# Fitting a Nanobody to a Nucleoside Diphosphate Kinase Regulator

How can one small protein cover a greasy patch while also satisfying the charges around it? This site on the nucleoside diphosphate kinase regulator from Oceanospirillaceae mixes aromatic and aliphatic side chains with arginines and acidic loops. Burying the nonpolar groups is generally favorable, but charged groups stripped of water need new partners.

Target sequence: MSELPPIKVTELDIDRLEGMLDKTPYRGDASYDSLREELARAIVVKADEMPDDVVRMNSTVTFEVEESGRQFHLTLCYPHEIKGQPETLSIFAPIGSALLGLSVGQRIDWELPDTKHRHVKIIKVENPQPSN

Starting nanobody sequence: QVQLQESGGGLVQPGGSLRLSCAASGSDLSYYTRGWYRQAPGKQRELVAAIGEDGSTNYADSVKGRFTISRDNAKNTVYLQMNSLKPEDTAVYYCTAYDFLYMRRYWGQGTQVTVSS

Here is the predicted structure of the unmutated complex.
């Protein structure tokens, strides 16, 4: 059957994401079931073992909507990190959930509200620099 | 800061036509999905038509072949051409714009369309 490959997720990210999904307002909400399933199958890695070209929490992602050729440059964030600043994207937004774990060059088939599907391609991933 | 303003509503006879306009201000909405919803008394608000940033369209089954959505990005405006109007098209029509990057949807105040003899 159609099986998506498991994504890689850091130890910290999977702990935070599953913890949040198990609480209000997300607990019991089927709109997040796809993300729950991806996390349940995820390969958990240490932060320093996470490939540089894979989207993780707080990655800045350049992606292209192939139908229009338009590119976007956005940082994947937890909801509490978003305080109105530009160029941020919630992990719990549908496109945010779909980006997690993708590599440069990968494409996804993306459904927008009210319109038909789009094909989104990962162009570049920039990860937060490790702190000293 | 995005504001949407509808115009073009009114009273029309069955079989008639109307053209709704929705002007936007406050930002360039060229990558937004634009659209129209309608709400008749006692009913839920329903999608009528949507147009994506790439020009692709989506119509409710009840309006296919009769309504046409279009956009003019230079004027930051979308249009709904409504032909062969029926009494069941009577509703308040709301313009909408969706910023999928920030999960933000904007609504106009609505314009009344009444199809009656």
């Amino acid at each position: 059957m159609s099986e998506l490959p498991p994504i890689k997720v850091t130890e910290l990210d999977i702990d935070r994401l599953e913890g949040m999904l198990d609480k209000t307002p997300y607990r019991g909400d089927a709109s997040y079931d796809s993300l729950r399933e991806e996390l349940a199958r995820a390969i958990v890695v240490k932060a320093d073992e996470m490939p540089d070209d894979v989207v993780r929490m707080n990655s800045t992602v350049t992606f292209e909507v192939e139908e229009s050729g338009r590119q976007f440059h956005l940082t994947l964030c937890y909801p509490h990190e978003i305080k109105g600043q530009p160029e941020t994207l919630s992990i719990f937004a549908p496109i945010g959930s779909a980006l997690l774990g993708l590599s440069v060059g990968q494409r996804i088939d993306w459904e927008l509200p009210d319109t038909k599907h789009r094909h989104v391609k990962i162009i570049k991933v920039e990860n937060p620099q490790p702190s000293n | 800061q995005v504001q949407l303003q509808e115009s073009g509503g009114g009273l029309v006879q069955p079989g008639g036509s109307l053209r709704l306009s929705c002007a936007a201000s406050g930002s360039d909405l060229s990558y937004y999905t634009r659209g129209w919803y309608r709400q008749a008394p006692g009913k839920q608000r329903e999608l009528v038509a949507a147009i994506g940033e790439d020009g692709s369209t989506n119509y409710a089954d009840s309006v296919k072949g009769r309504f046409t959505i279009s956009r003019d990005n230079a004027k930051n405006t979308v249009y709904l051409q409504m032909n062969s109007l029926k009494p069941e098209d009577t509703a308040v029509y709301y313009c909408t714009a969706y910023d999928f990057l920030y999960m933000r949807r904007y609504w106009g105040q609505g314009t009344q369309v009444t199809v009656s003899s």

Residues are numbered sequentially along each chain, not by an antibody scheme. However plausible they look, the structures and binding effects here are computed, not measured. Each mutant is built on and compared with the running best, initially the starting nanobody.

## 1. R105H

Evaluate R105H: is it predicted to be a better binder, a worse one, or equivalent? About equivalent, so it is not kept.

In CDR3, Arg105 forms a salt bridge with target Asp114, whereas histidine rests against target Pro113. Binder Asp28 meanwhile gains a salt bridge to target Arg70, which may offset the loss.

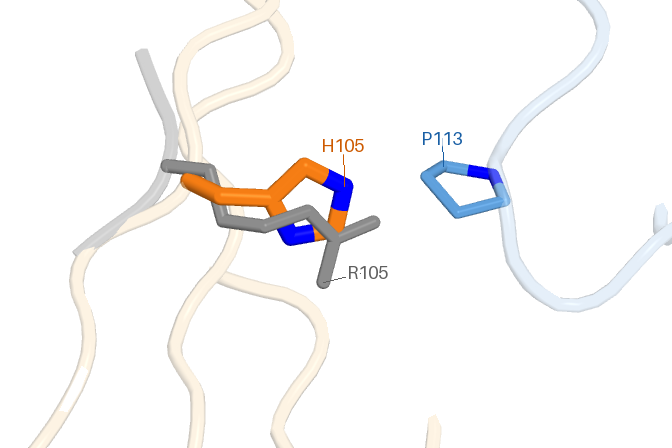
R105H near target Pro113, with the old binder laid onto the new pose, the old side chain gray, the new one orange and the target blue. Only one of the repeated predictions is pictured each time, with dashes for its possible hydrogen bonds; the text goes by what most predictions agree on, which may be fewer bonds.

## 2. E53S

Does E53S help or hurt predicted binding? It hurts.

Glu53 in CDR2 pairs with target Arg118. Serine is short and neutral, so losing that charge pair is a likely cause, although the mutant cannot be placed reliably on the target.

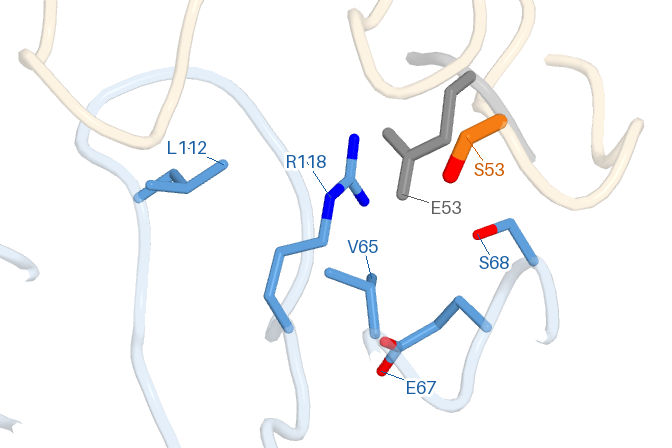
E53S with target Glu67, Ser68 and Arg118.

## 3. T33L/T57Y

How would T33L/T57Y change engagement with the target? It is predicted to weaken it.

Thr33 in CDR1 grazes the target loop from Leu112 to Thr115, and Thr57 in CDR2 brushes target Lys116. Larger side chains may crowd this loop, but the mutant's pose is uncertain and neither replacement is tested alone.

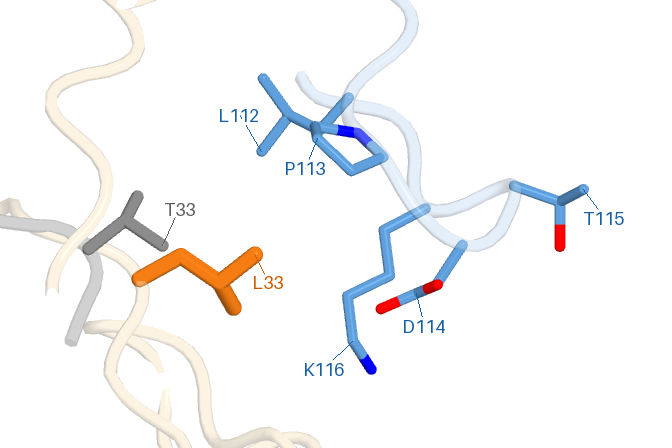
T33L beside the target loop from Leu112 to Lys116.

## 4. S56W/N58H

Is S56W/N58H expected to hold the target as well as before? No, less well.

In CDR2, Ser56 lightly touches target Arg118, while Asn58 lies against target Asp114 and hydrogen-bonds to its backbone. No dependable pose emerges for the mutant. Tryptophan's bulk, loss of the asparagine's bond, or both could be responsible.

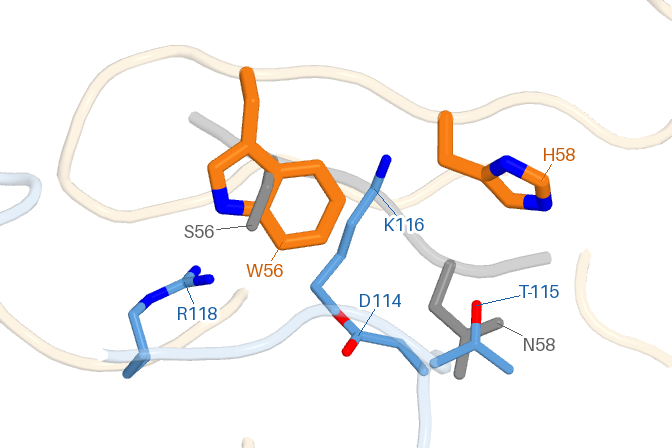
S56W/N58H with target Asp114, Thr115, Lys116 and Arg118.

## 5. S30F/D54N

Does S30F/D54N compromise predicted binding? Yes, it does.

Ser30 in CDR1 hydrogen-bonds to target Arg70. Asp54 in CDR2 meets target Glu67 and Ser68 and pairs with Arg118. Removing both a hydroxyl and a charge plausibly undermines the two arginine contacts, though the new arrangement is unresolved.

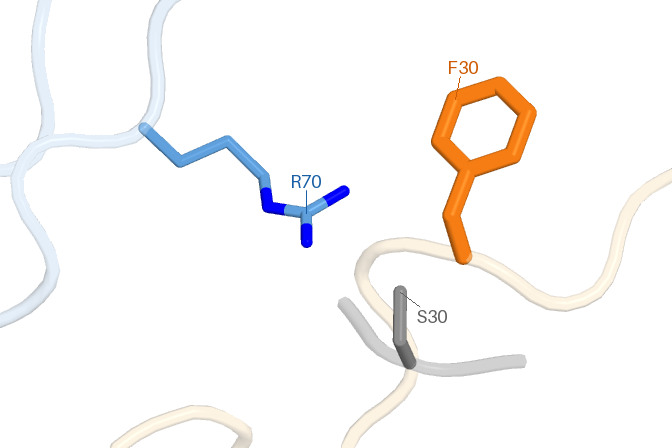
S30F near target Arg70, with the mutant laid onto the earlier design's pose.

## 6. Y31D

Would Y31D be preferred over the running best? No, the running best is predicted to bind better.

Tyr31 in CDR1 lies against target Arg70 and Phe72. Aspartate might attract the arginine but cannot supply a ring's broad surface. With no trustworthy pose for the mutant, lost packing remains an inference.

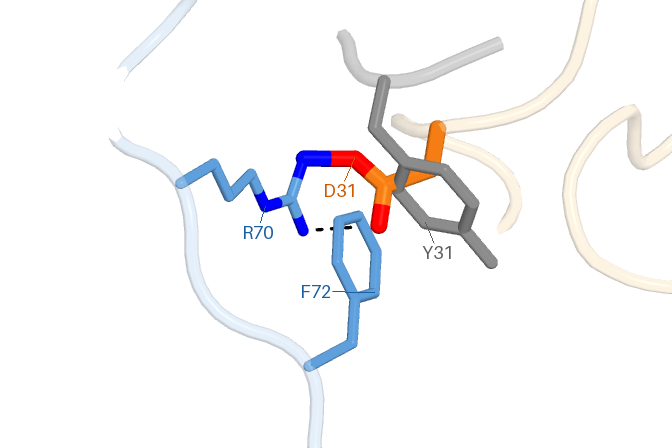
Y31D with target Arg70 and Phe72.

## 7. L101F

Is L101F a better, worse or equivalent binder? Worse, by prediction.

Leu101 in CDR3 nestles against target Phe63, Phe72 and Leu74. Phenylalanine is also hydrophobic, so its larger, flatter shape may be the difficulty, but its placement is too uncertain to show this.

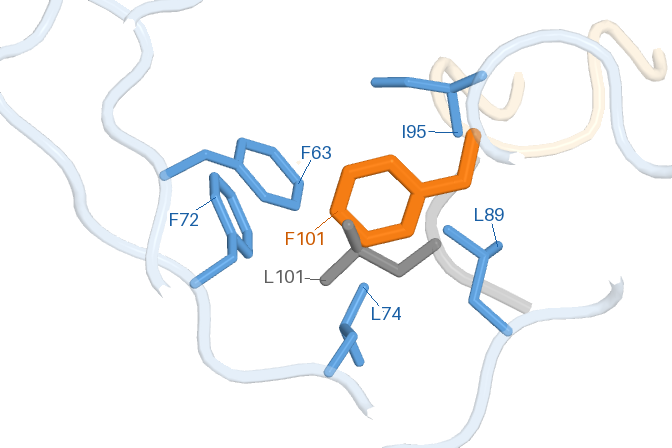
L101F among target Phe63, Phe72, Leu74, Leu89 and Ile95.

## 8. E53D

Does E53D hurt or help predicted binding? It helps, and this mutant becomes the running best.

Asp53 in CDR2 keeps glutamate's salt bridge with target Arg118 and adds a hydrogen bond to target Ser68. Shortening the side chain by one methylene apparently positions the carboxylate to serve both partners, something the neutral serine of mutant 2 could not do.

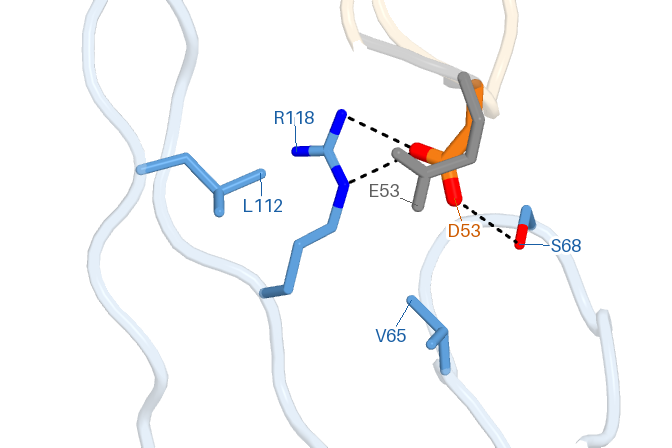
E53D with target Val65, Ser68, Leu112 and Arg118.

## 9. Y98R/F100L

How would Y98R/F100L alter modelled engagement? It weakens it greatly.

In CDR3, Tyr98 covers target Pro113, while Phe100 contacts target Phe72, Ile95, Trp110 and Leu112. The mutant has no convincing pose. Removing both rings and introducing a charge probably suits this nonpolar surface poorly, but the effects cannot be separated.

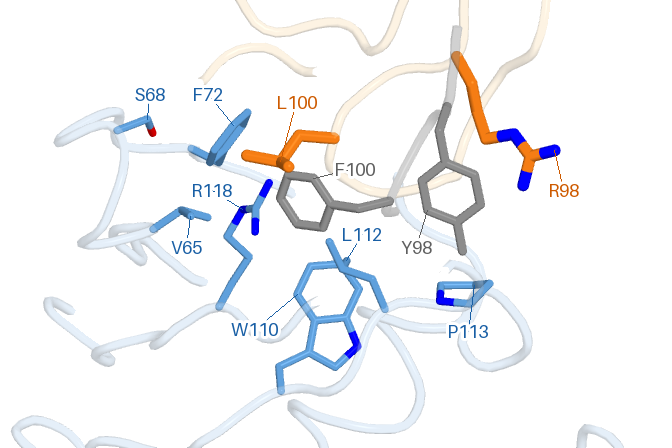
Y98R/F100L with target Phe72, Trp110, Leu112 and Pro113.

## 10. S56Q/F100M

Does S56Q/F100M still hold the target as well? Yes, about as well in the prediction, and the running best stands.

At CDR2 position 56, glutamine finds no lasting partner where serine grazes target Arg118. In CDR3, Met100 retains only target Leu112 from phenylalanine's packing partners, but its backbone hydrogen-bonds to target Trp110, perhaps compensating.

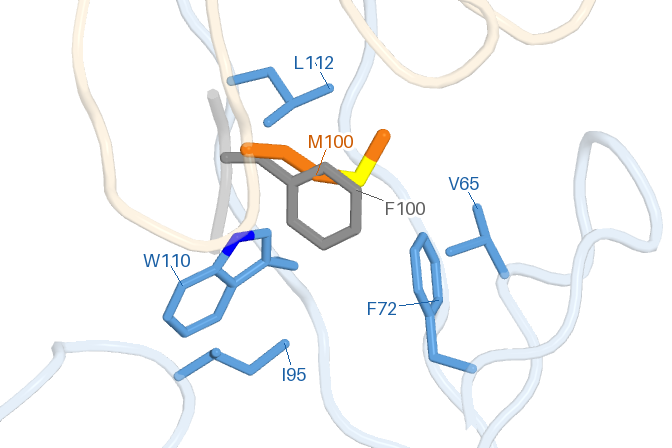
F100M with target Phe72, Ile95, Trp110 and Leu112.

## 11. D54E

Does D54E compromise binding? No, predicted binding is about unchanged, and the replacement is not kept.

Glu54 in CDR2 preserves the contact with target Glu67 and the salt bridge to Arg118, but leaves Ser68. Binder Leu101 also loses contact with target Ile95. Either acid's length seems adequate here.

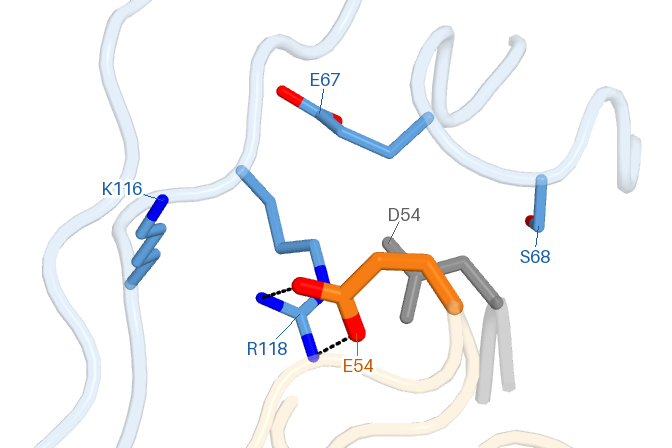
D54E with target Glu67, Ser68, Lys116 and Arg118.

## 12. G52H/D53K

Would G52H/D53K be favored over the running best? No, its predicted binding is far worse.

In CDR2, Gly52 skims target Thr115 and Arg118, and Asp53 bonds to target Ser68 and Arg118. Histidine adds bulk, while lysine may repel the arginine. Either could disrupt the interface, and no reliable pose distinguishes them.

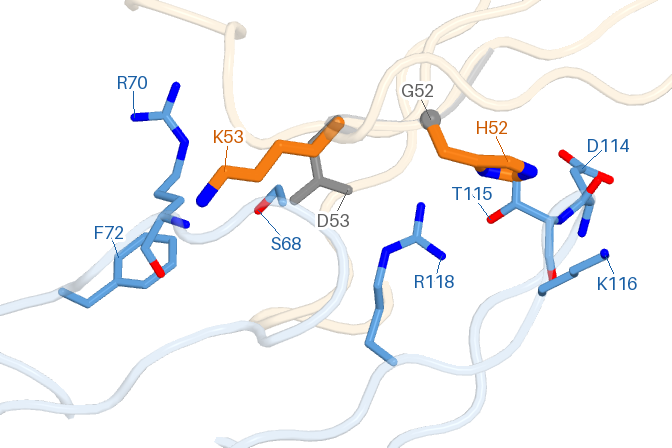
G52H/D53K near target Ser68, Thr115 and Arg118, with the mutant laid onto the earlier design's pose.

## 13. Y31F/D53K

Evaluate Y31F/D53K: better, worse or equivalent? It is computed to bind far worse.

CDR1 Tyr31, which contacts target Arg70 and Phe72, loses its hydroxyl, and CDR2 loses the Asp53 carboxylate facing target Ser68 and Arg118. The resulting pose is unclear. Two large setbacks now implicate the charge reversal, although neither isolates it.

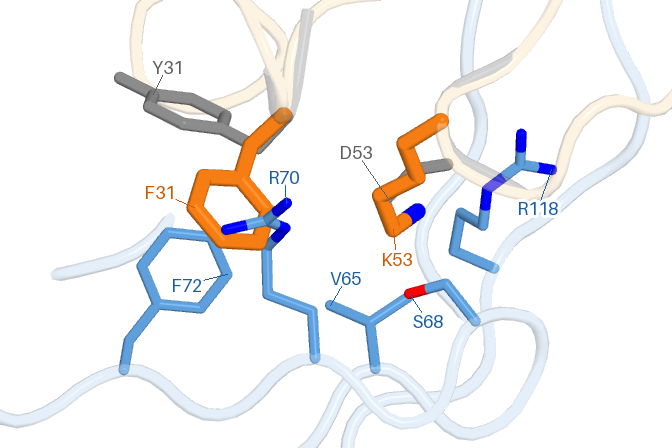
Y31F/D53K near target Ser68, Arg70, Phe72 and Arg118, with the mutant laid onto the earlier design's pose.

## 14. Y98L/L101P

Is Y98L/L101P expected to help or hurt binding? To hurt it.

Both CDR3 positions keep their target partners: Pro113 for Leu98, and Phe63, Phe72, Leu74 and Ile95 for Pro101. Binder Tyr102 and Met103 even gain packing. However, binder Ser30 loses its bond to target Arg70, and binder Phe100 leaves target Phe72. Proline may distort the loop, but these mixed changes do not clearly explain the result.

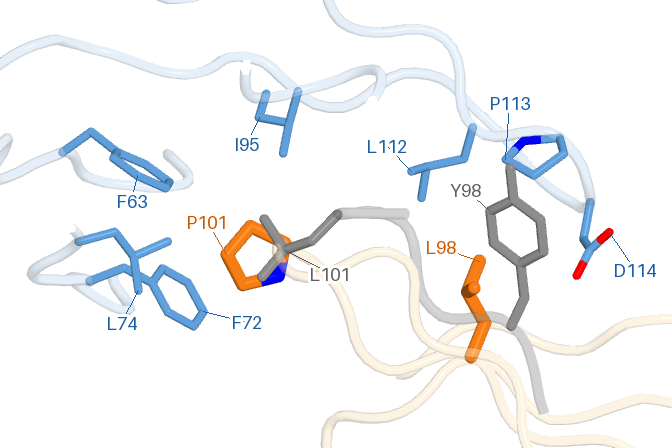
Y98L/L101P with target Phe63, Phe72, Leu74, Ile95 and Pro113.

## 15. M103R

How would M103R change engagement? It is predicted to strengthen it, and joins E53D in the running best.

Met103 in CDR3 touches target Pro94, and arginine reaches Trp110 as well. Binder Leu101 gains a backbone-to-backbone hydrogen bond with target Ile95, while binder Phe100 loses contact with that residue. Arginine's flat, charged tip often suits aromatic rings, which may contribute here.

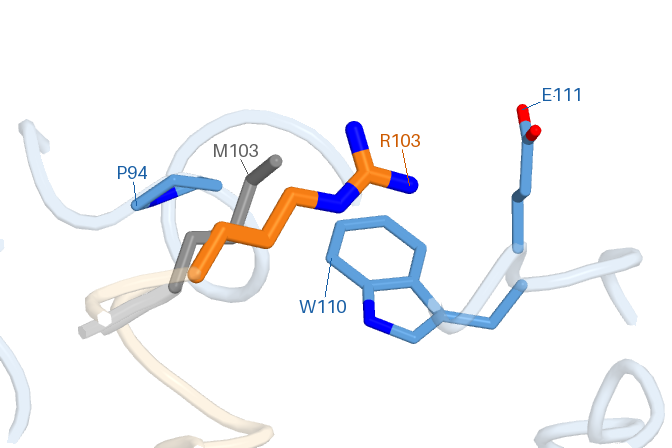
M103R with target Pro94, Trp110 and Glu111.

## 16. G52A

Does G52A hold the target as well as before? No, it is predicted to hold far less well.

Gly52 in CDR2 grazes target Thr115 and Arg118, and alanine grazes only Arg118. Farther away, binder framework residues Tyr37 and Leu47 lose their contacts with target Asp114, including the tyrosine's hydrogen bond. Glycine may permit a backbone shape or close approach that even a methyl group disturbs.

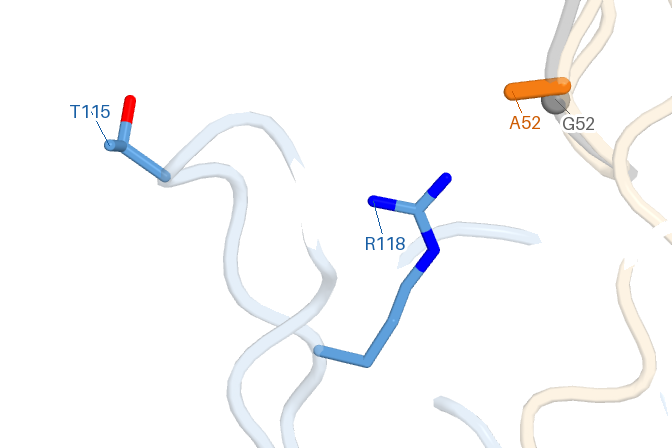
G52A with target Thr115 and Arg118.

## 17. S30D/S56D

Does S30D/S56D compromise binding? No, it strengthens predicted binding, and both replacements enter the running best.

Where CDR2 Ser56 hardly reaches target Arg118, Asp56 forms a salt bridge, lies against target Thr115 and Lys116, and hydrogen-bonds to the Lys116 backbone. In CDR1, Asp30 gives up serine's bond to target Arg70 for a glancing contact, and binder Phe100 leaves target Phe72. The contacts suggest a role for Asp56, but only the pair is tested.

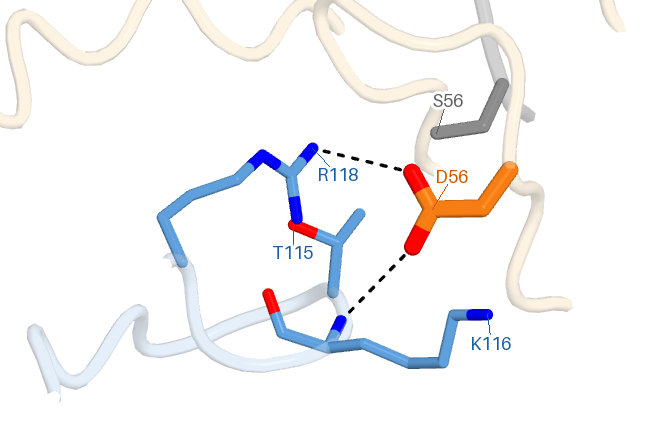
S56D with target Thr115, Lys116 and Arg118.

## 18. F100L/R105N

Would F100L/R105N be preferred over the running best? No, the running best has better computed binding.

In CDR3, Leu100 keeps the backbone bond to target Trp110 and contact with Leu112, but loses packing against Val65 and Trp110. Asn105 lacks arginine's salt bridge to target Asp114, and binder Tyr37 and Leu47 also release that residue. New packing by binder Tyr31 and Asp53 apparently cannot compensate.

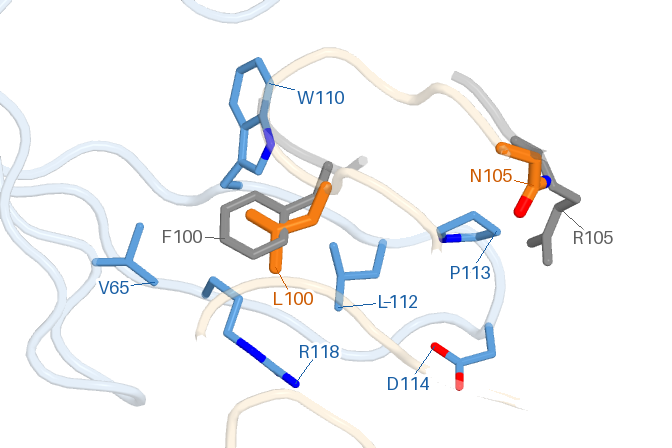
F100L/R105N with target Val65, Trp110, Leu112 and Asp114.

## What this target wants from a binder

The best design overall is S30D/E53D/S56D/M103R. It is predicted to bind far better than the starting nanobody, and its interface is modelled with confidence.

Final sequence: QVQLQESGGGLVQPGGSLRLSCAASGSDLDYYTRGWYRQAPGKQRELVAAIGDDGDTNYADSVKGRFTISRDNAKNTVYLQMNSLKPEDTAVYYCTAYDFLYRRRYWGQGTQVTVSS

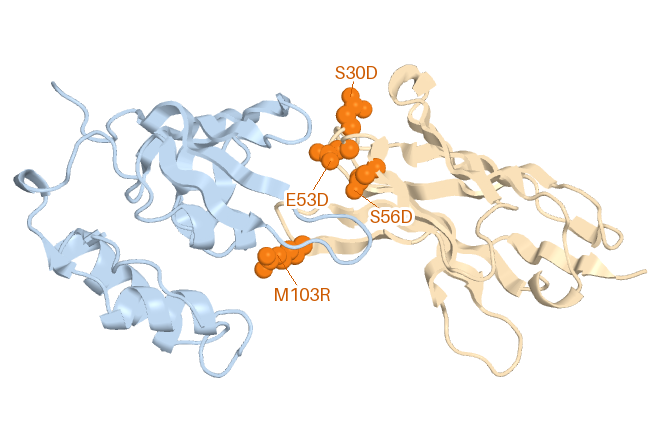
The final complex, with the target pale blue, the binder pale orange and the S30D/E53D/S56D/M103R side chains as orange spheres.

The predictions favor an acidic CDR2, with binder Asp53, Asp54 and Asp56 all pairing with target Arg118. Position 53 prefers the shorter acid, while position 54 accepts either. In CDR1, Asp28 pairs with target Arg70 and Tyr31 supplies a ring against target Phe72.

They also favor a CDR3 shaped to the nonpolar surface. Binder Tyr98 covers target Leu112 and Pro113, binder Phe100 meets target Val65, Trp110 and Leu112, and binder Leu101 fits against target Phe63, Phe72 and Ile95. Methionine appears tolerable at position 100, and arginine outperforms methionine at position 103, beside target Pro94 and Trp110. Target Asp114 is surrounded by binder Tyr37, Leu47, Ala50, Asn58 and Arg105, although histidine can stand in for the last.

The predictions argue against adding a side chain at binder Gly52, removing the acid at position 53, exchanging Tyr31 for aspartate or enlarging Leu101 to phenylalanine. Lysine at position 53 and leucine at position 100 also look best avoided, though that evidence comes only from paired replacements.